A lysine set beside an arginine in a helix marked the binding site on the target, a bacterial pyridoxamine 5'-phosphate oxidase N-terminal domain-containing protein. Next to this basic pair lay a largely nonpolar surface of β-strands. A 66-residue minibinder was edited against the site, and each candidate was compared with the parent sequence, the best design up to that point. All structures and outcomes were predicted by computation, and none was checked by experiment.

Target sequence: MTPTEFIAFIRSHPLGVVATVSPDGAPEAALVGIAVTDAAEIVFDTSRSSRKFANLAADSRVALVVGTTEEITVQCEGRADIPHGEAAQRCRDAYFAQYPDGRQRAADPDIVHVRVRPQWVRCADYRPDGGGVTERHW

Starting binder: SRHRLEVLSRRAEVFPEPGYLPRVRVELIVRARGRVRRVTLDFELEPGFKISQIERAAVAVVRNIL

The predicted pose of the binder on its target:
């Protein structure tokens, strides 16, 4: 799956399962609304008081599963951060384009936009004539 | 071609988490590759999501690892 195909896939599949690592090494999951920038940066909003925010502050490793049908699933692994300056504006713009109601939520200072930069992507296409499983390091 | 996963039962329970978002625990009984397994997943519940969405997300996660 190319970066262009990845961006298109994320934009058509607006929900993802994000997995973070607790201080004890346990995986913790959440279903979140996702968006993506033209630079293939994945963006979601969450609360600063959430467990996933606390986990990512201590350990930036993140996994994501998107497109949870029996046909096509995309998994990725990468690093999360809180973007600043121009990167923050780019990420917020991408998120609000996907989730317009997210603009009103962002008035609450407890809401933060998290960026995920993919490092590894796996696409599993289980359609009868699909391409099968592909992997890519970024 | 198929995921080879059959969901035999699923249930979800919501737990309060003082100071954090609520947690949803999903328990699945699945058959994969001829074996029956019990899988439990905990999700942090973001505002605006329904429990049924969390259940489907749990099935999808398990389908991708089994």
């Amino acid at each position: 799956m190319t970066p262009t195909e990845f961006i298109a896939f994320i934009r058509s599949h607006p929900l993802g399962v994000v997995a973070t690592v607790s201080p004890d090494g346990a995986p913790e999951a959440a279903l979140v609304g996702i968006a993506v920038t033209d630079a293939a940066e994945i963006v979601f909003d969450t609360s600063r008081s959430s467990r996933k925010f606390a986990n990512l502050a201590a350990d930036s490793r993140v996994a994501l599963v998107v497109g949870t049908t029996e046909e096509i699933t995309v998994q990725c692994e990468g690093r999360a951060d809180i973007p600043h300056g121009e990167a923050a504006q780019r990420c917020r713009d991408a998120y609000f384009a996907q989730y317009p109601d997210g603009r009103q939520r962002a008035a609450d200072p407890d809401i933060v936009h998290v960026r995920v930069r993919p490092q590894w992507v796996r696409c599993a296409d289980y359609r009868p004539d699909g391409g099968g499983v592909t992997e890519r390091h970024w | 071609s198929r995921h080879r996963l059959e969901v035999l039962s699923r249930r979800a329970e919501v737990f309060p988490e003082p100071g954090y978002l609520p947690r949803v625990r999903v328990e699945l009984i699945v058959r994969a590759r001829g074996r029956v397994r019990r899988v439990t997943l905990d999700f942090e519940l973001e505002p605006g999501f329904k429990i049924s969405q969390i259940e489907r997300a749990a099935v999808a996660v398990v389908r991708n690892i089994l």

In the starting model, binder E44 and E46 formed salt bridges with the lysine, K52, while binder Y20 rested against target S50 and R51. Binder F43, F49, I54, A57 and V61 covered the nonpolar surface around target V17 and L31.

## Candidate 1: E44D

Predicted affinity fell sharply with E44D. In the binder's third strand, E44 had made a backbone hydrogen bond with target A29, while its side chain hydrogen-bonded to the backbone of R51 and K52 and paired with the charge of K52. The aspartate variant could not be placed reliably on the target. Since aspartate keeps the charge but is one methylene shorter, reach probably mattered.

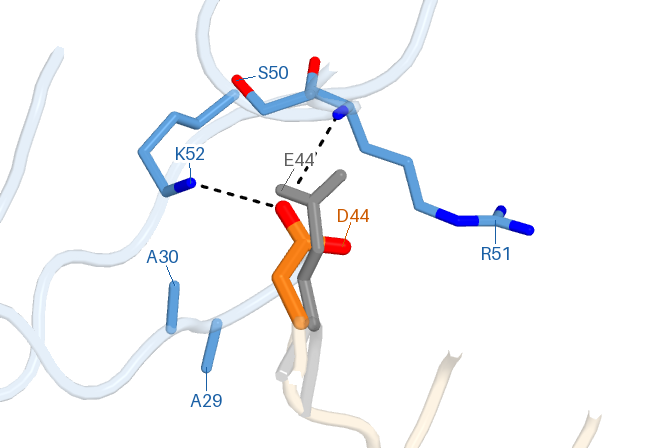
E44D, with the old side chain in gray, the new one in orange and target A29, S50, R51 and K52 in blue. Dashes in these pictures mark polar contacts in a single prediction; the description keeps to bonds found in a majority of the models.

## Candidate 2: E17H/E46N

E17H/E46N was strongly disfavored by the calculation. Of these two binder loop residues, E17 had only grazed target R51, whereas E46 had touched V32, hydrogen-bonded to T46 and formed a salt bridge with K52. No dependable complex emerged. Removing two acids near a basic patch was a plausible cause, though their effects could not be separated.

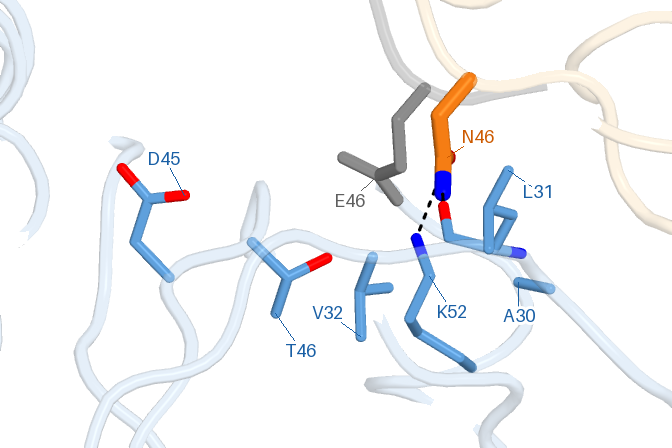
E46N beside target V32, T46 and K52.

## Candidate 3: Y20W/A57K

With Y20W/A57K, predicted binding was greatly reduced. The binder's loop residue Y20 had lain against target S50 and R51, and its helical A57 against L31; after the edits, its placement was uncertain. The larger ring may have fitted poorly, or the lysine may have brought charge onto a nonpolar surface.

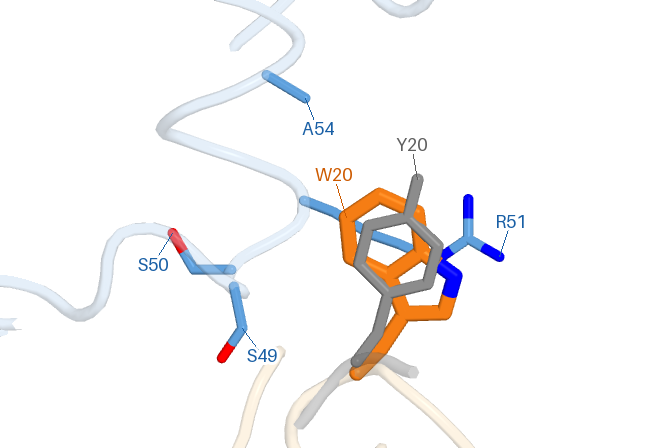
Y20W near target S49, S50 and R51.

## Candidate 4: F43L

F43L lowered predicted affinity. From the binder's third strand, phenylalanine had spanned target V17, A29 and A30, but leucine reached only A29. New contacts elsewhere, from binder E17 to target R51 and binder L21 to target S50, apparently did not make up for the ring's broader coverage.

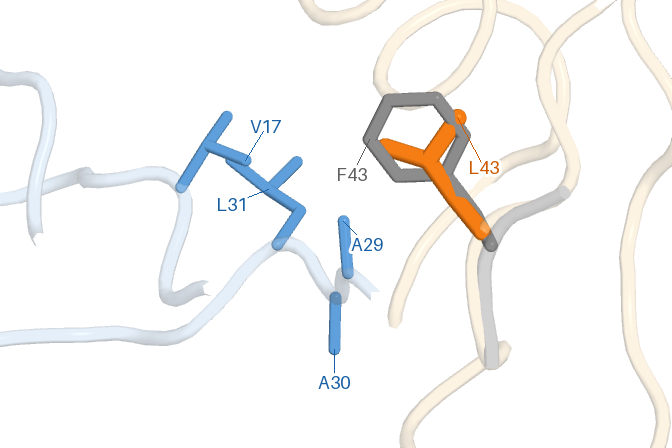
F43L facing target V17, A29 and A30.

## Candidate 5: E13R/E17D

Predicted affinity rose with E13R/E17D, and both edits entered the parent sequence. Position 13, in the binder's first strand, made no lasting target contact before or after. In the loop, D17 formed a salt bridge with target R51, which E17 had only brushed, and binder N64 gained a hydrogen bond to target Q75. The shorter acid may have been better placed for R51, but neither edit was tried alone.

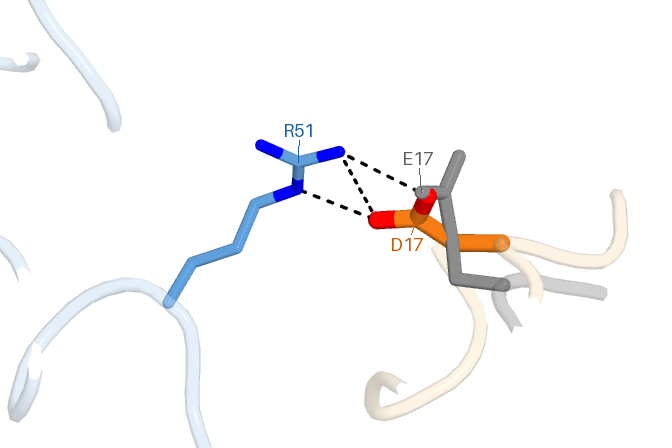
E17D alongside target R51.

## Candidate 6: Q53L

The calculation strongly disfavored Q53L. In the binder's helix, glutamine had scarcely met target L15 and L31, whereas leucine packed against both. Further along that helix, N64 lost its hydrogen bond to target Q75. The new packing may have shifted the helix, although the contacts did not fully explain so large a loss.

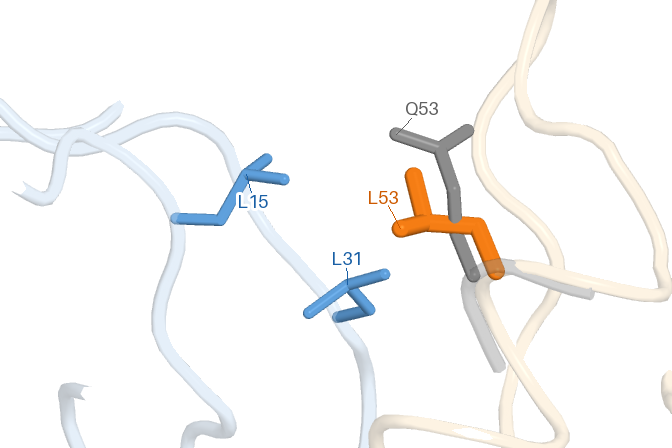
Q53L with target L15 and L31.

## Candidate 7: Y20L/E44D

Y20L/E44D caused a steep fall in predicted affinity. The edits removed the binder ring that had rested on target S50 and R51 and shortened the acid that had reached K52, leaving no trustworthy binding mode. E44D alone had behaved similarly, so little could be learned about Y20L.

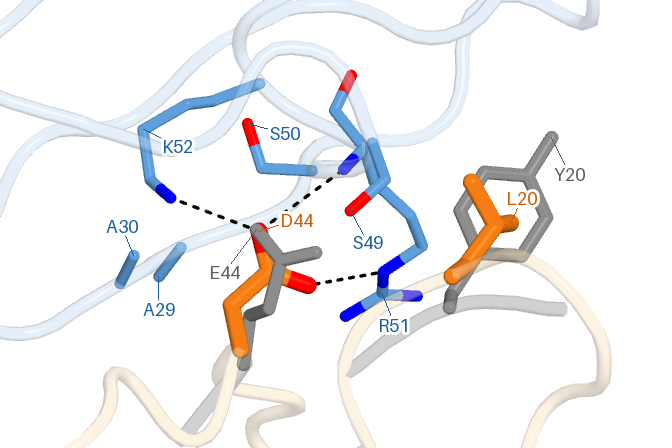
Y20L/E44D around target A29, S50, R51 and K52.

## Candidate 8: E46R/F49I

Predicted binding was much reduced by E46R/F49I, both in one binder loop. R46 still touched target V32 and gained a salt bridge and a hydrogen bond with D45, but it lost the bond to T46 and put positive charge near K52. Of the phenylalanine's partners, target L15, L31 and V32, I49 kept only L31. Binder E44 also lost its hold on target S50 and R51. Repulsion from K52 may have outweighed the new ion pair.

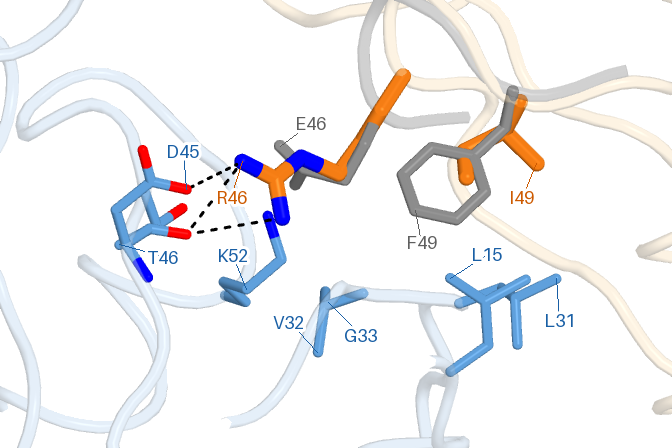
E46R/F49I among target L15, L31, V32, D45 and K52.

## Candidate 9: A57M

For A57M, predicted affinity fell substantially. Alanine in the binder's helix had touched target L31, and methionine extended this to V17 and T68. Binder N64, however, lost both its hydrogen bond and its packing with target Q75. The longer side chain may have propped the helix away from the surface.

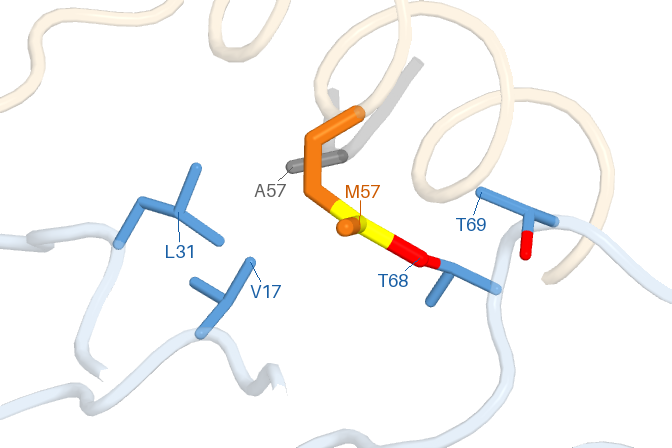
A57M near target V17, L31 and T68.

## Candidate 10: G19M

G19M was disfavored by the calculation. This binder loop position only skimmed target S49 with either residue, so the contacts offered no explanation. The loop may have needed a backbone conformation that glycine adopts more easily.

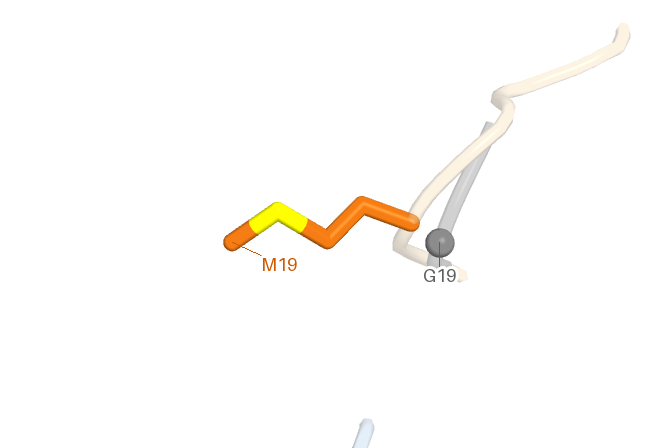
G19M, with no target residue near enough to be drawn.

## Candidate 11: R2H/E44I

A large drop in predicted affinity followed R2H/E44I, and the model no longer placed the binder with confidence. Binder R2, in a loop, had made no persistent target contact. E44I was the likelier cause, since an isoleucine side chain can neither accept hydrogen bonds from the target backbone nor pair with target K52.

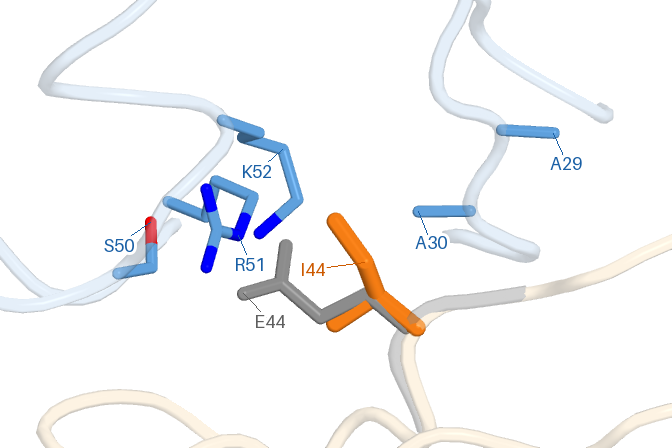
E44I next to target A29, R51 and K52.

## Candidate 12: E44T

E44T greatly reduced predicted binding, and no well-defined complex remained. Threonine suits a β-strand and can form hydrogen bonds, but it is short and neutral. Polarity alone seemed unable to replace a carboxylate extended toward target R51 and K52.

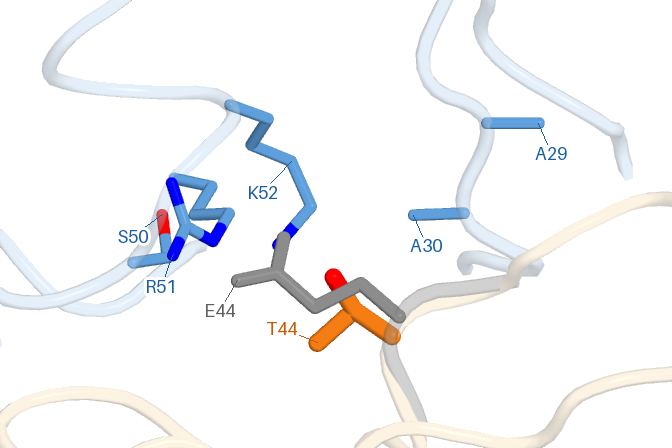
E44T with target A29, S50, R51 and K52.

## Candidate 13: E46A/F49H

E46A/F49H was heavily disfavored by the calculation. In the binder loop, alanine gave up the contacts with target V32, T46 and K52. Histidine touched target L31 and hydrogen-bonded to its backbone but lost L15 and V32. Although binder D42 gained a backbone bond to target A29, binder E44 slipped from target S50 and R51, as in candidate 8. The loop may therefore have helped to position E44.

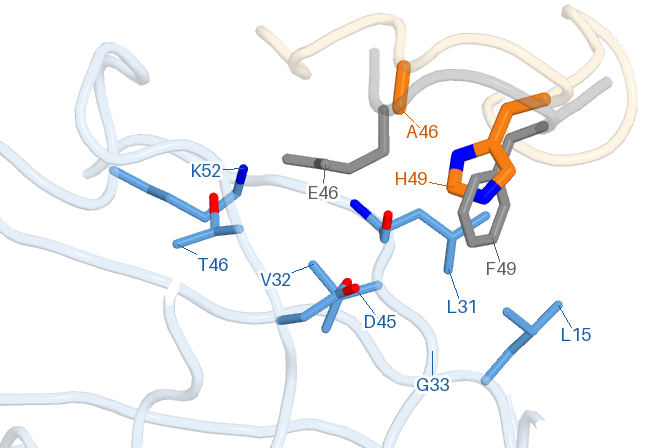
E46A/F49H beside target L15, L31, V32, T46 and K52.

## Candidate 14: N64A

Predicted binding was improved by N64A, which joined E13R/E17D in the parent sequence. Near the end of the binder's helix, asparagine had touched and hydrogen-bonded to target Q75. Alanine gave up the bond, kept the packing and added target V65. Its greater helix propensity and the lower cost of burying a methyl group may have outweighed the lost polar contact.

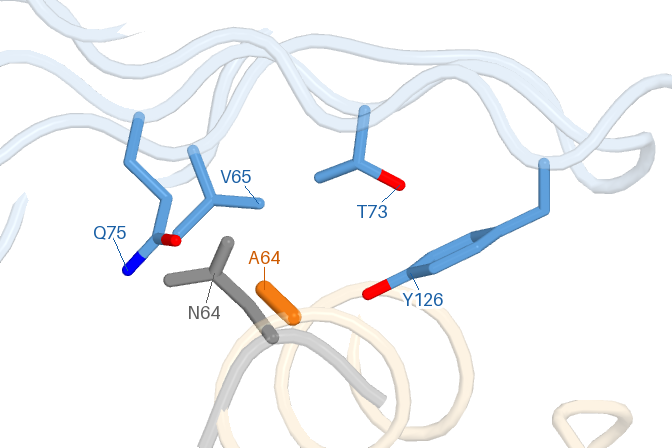
N64A facing target V65, T73 and Q75.

## Candidate 15: E44D/Q53G

With E44D/Q53G, predicted affinity fell far below that of the parent sequence, and no reliable bound arrangement was found. Binder Q53 had been marginal at target L15 and L31, though glycine could have weakened the helix. Judging from candidate 1, shortening the acid that faced target K52 was probably enough.

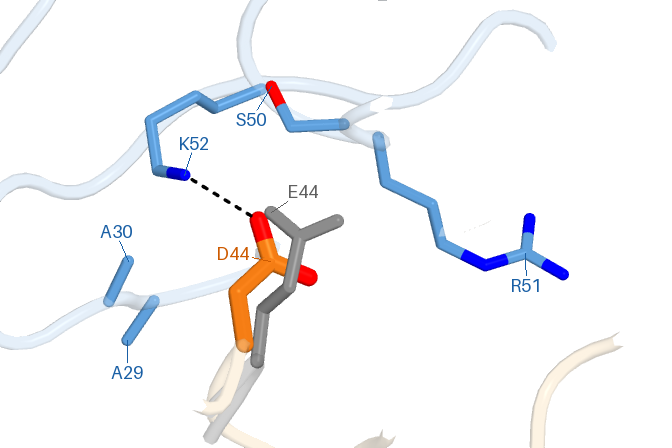
E44D near target A29, R51 and K52.

## Candidate 16: L21D/V61Q

L21D/V61Q sharply reduced predicted binding. Binder loop position 21 lost its faint contact with target S50 and K52. In the helix, V61 had packed against target V17, whereas glutamine merely brushed V17, A29 and V65. Binder E44 also parted from target S50. A polar amide probably suited the nonpolar surface poorly, but L21D may have contributed.

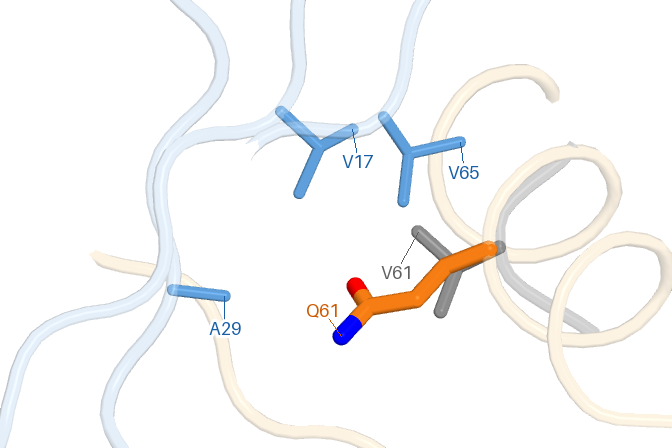
V61Q with target V17, A29 and V65.

## Candidate 17: F49I

F49I left predicted binding essentially unchanged and was not carried forward. Isoleucine in the binder loop kept target L31 but lost L15 and V32, and binder E44 lost contact with target S50. Nonpolar contact with L31 appeared sufficient here, which pointed to E46R as the main liability in candidate 8.

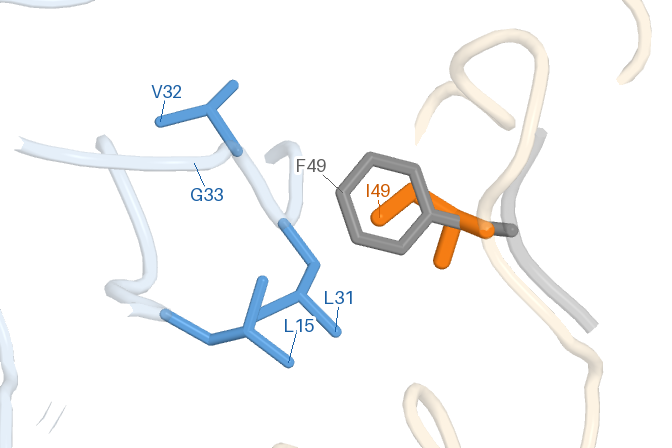
F49I alongside target L15, L31 and V32.

## Candidate 18: E44K/V61I

The calculation strongly disfavored E44K/V61I and gave no convincing complex. Lysine reversed the charge of the binder residue facing target R51 and K52, presumably turning attraction into repulsion. Any effect of the milder helix edit, opposite target V17, could not be distinguished.

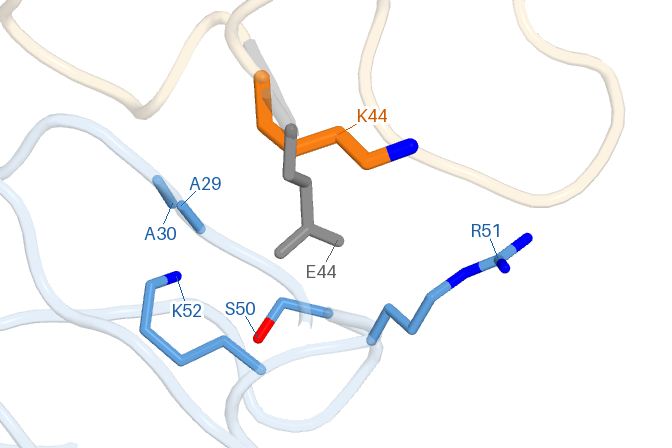
E44K beside target S50, R51 and K52.

## Candidate 19: F49N/R63K

Predicted affinity fell with F49N/R63K. In the binder loop, asparagine traded packing against target L15, L31 and V32 for a hydrogen bond to the L31 backbone, and binder E46 lost its bond to target T46. In the helix, K63 lacked the arginine's glancing contacts with target T68, T69, E70 and T73. Since isoleucine had been tolerated at position 49, lost nonpolar packing was a likely cause, although R63K was not excluded.

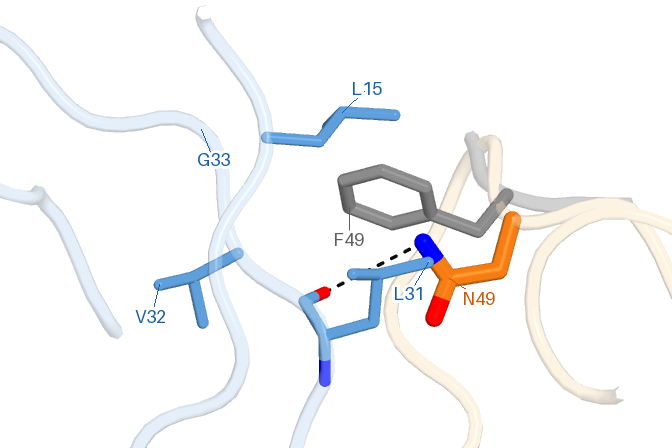
F49N near target L15, L31 and V32.

## The resulting design

The best design carried E13R/E17D/N64A, and its predicted binding was greatly improved over that of the starting binder.

Final binder: SRHRLEVLSRRARVFPDPGYLPRVRVELIVRARGRVRRVTLDFELEPGFKISQIERAAVAVVRAIL

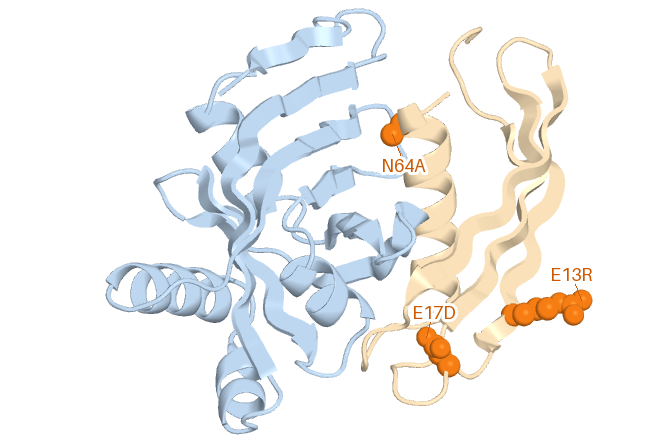
The final complex, with the target in pale blue, the binder in pale orange and the side chains that differ from the start as orange spheres.

Above all, the predictions favored acidic binder residues around target R51 and K52. Position 44 called for both the length and the charge of glutamate, as every candidate that replaced it lost a reliable binding mode. Glutamate at 46, facing target T46 and K52, and aspartate at 17, facing R51, also appeared favored, although that evidence came from paired edits.

On the nonpolar surface, the calculation preferred phenylalanine to leucine at binder position 43 and accepted phenylalanine or isoleucine at 49, against target L31. Along the binder's helix it favored small alanines at 57 and 64, while V61, like Y20 in the loop, was retained without being tested alone. The edits to avoid, according to the predictions, were those that removed or reversed negative charge near target K52, placed polar groups at binder positions 49 or 61, or introduced leucine at 53 or methionine at 57, where extra packing came with much lower predicted affinity.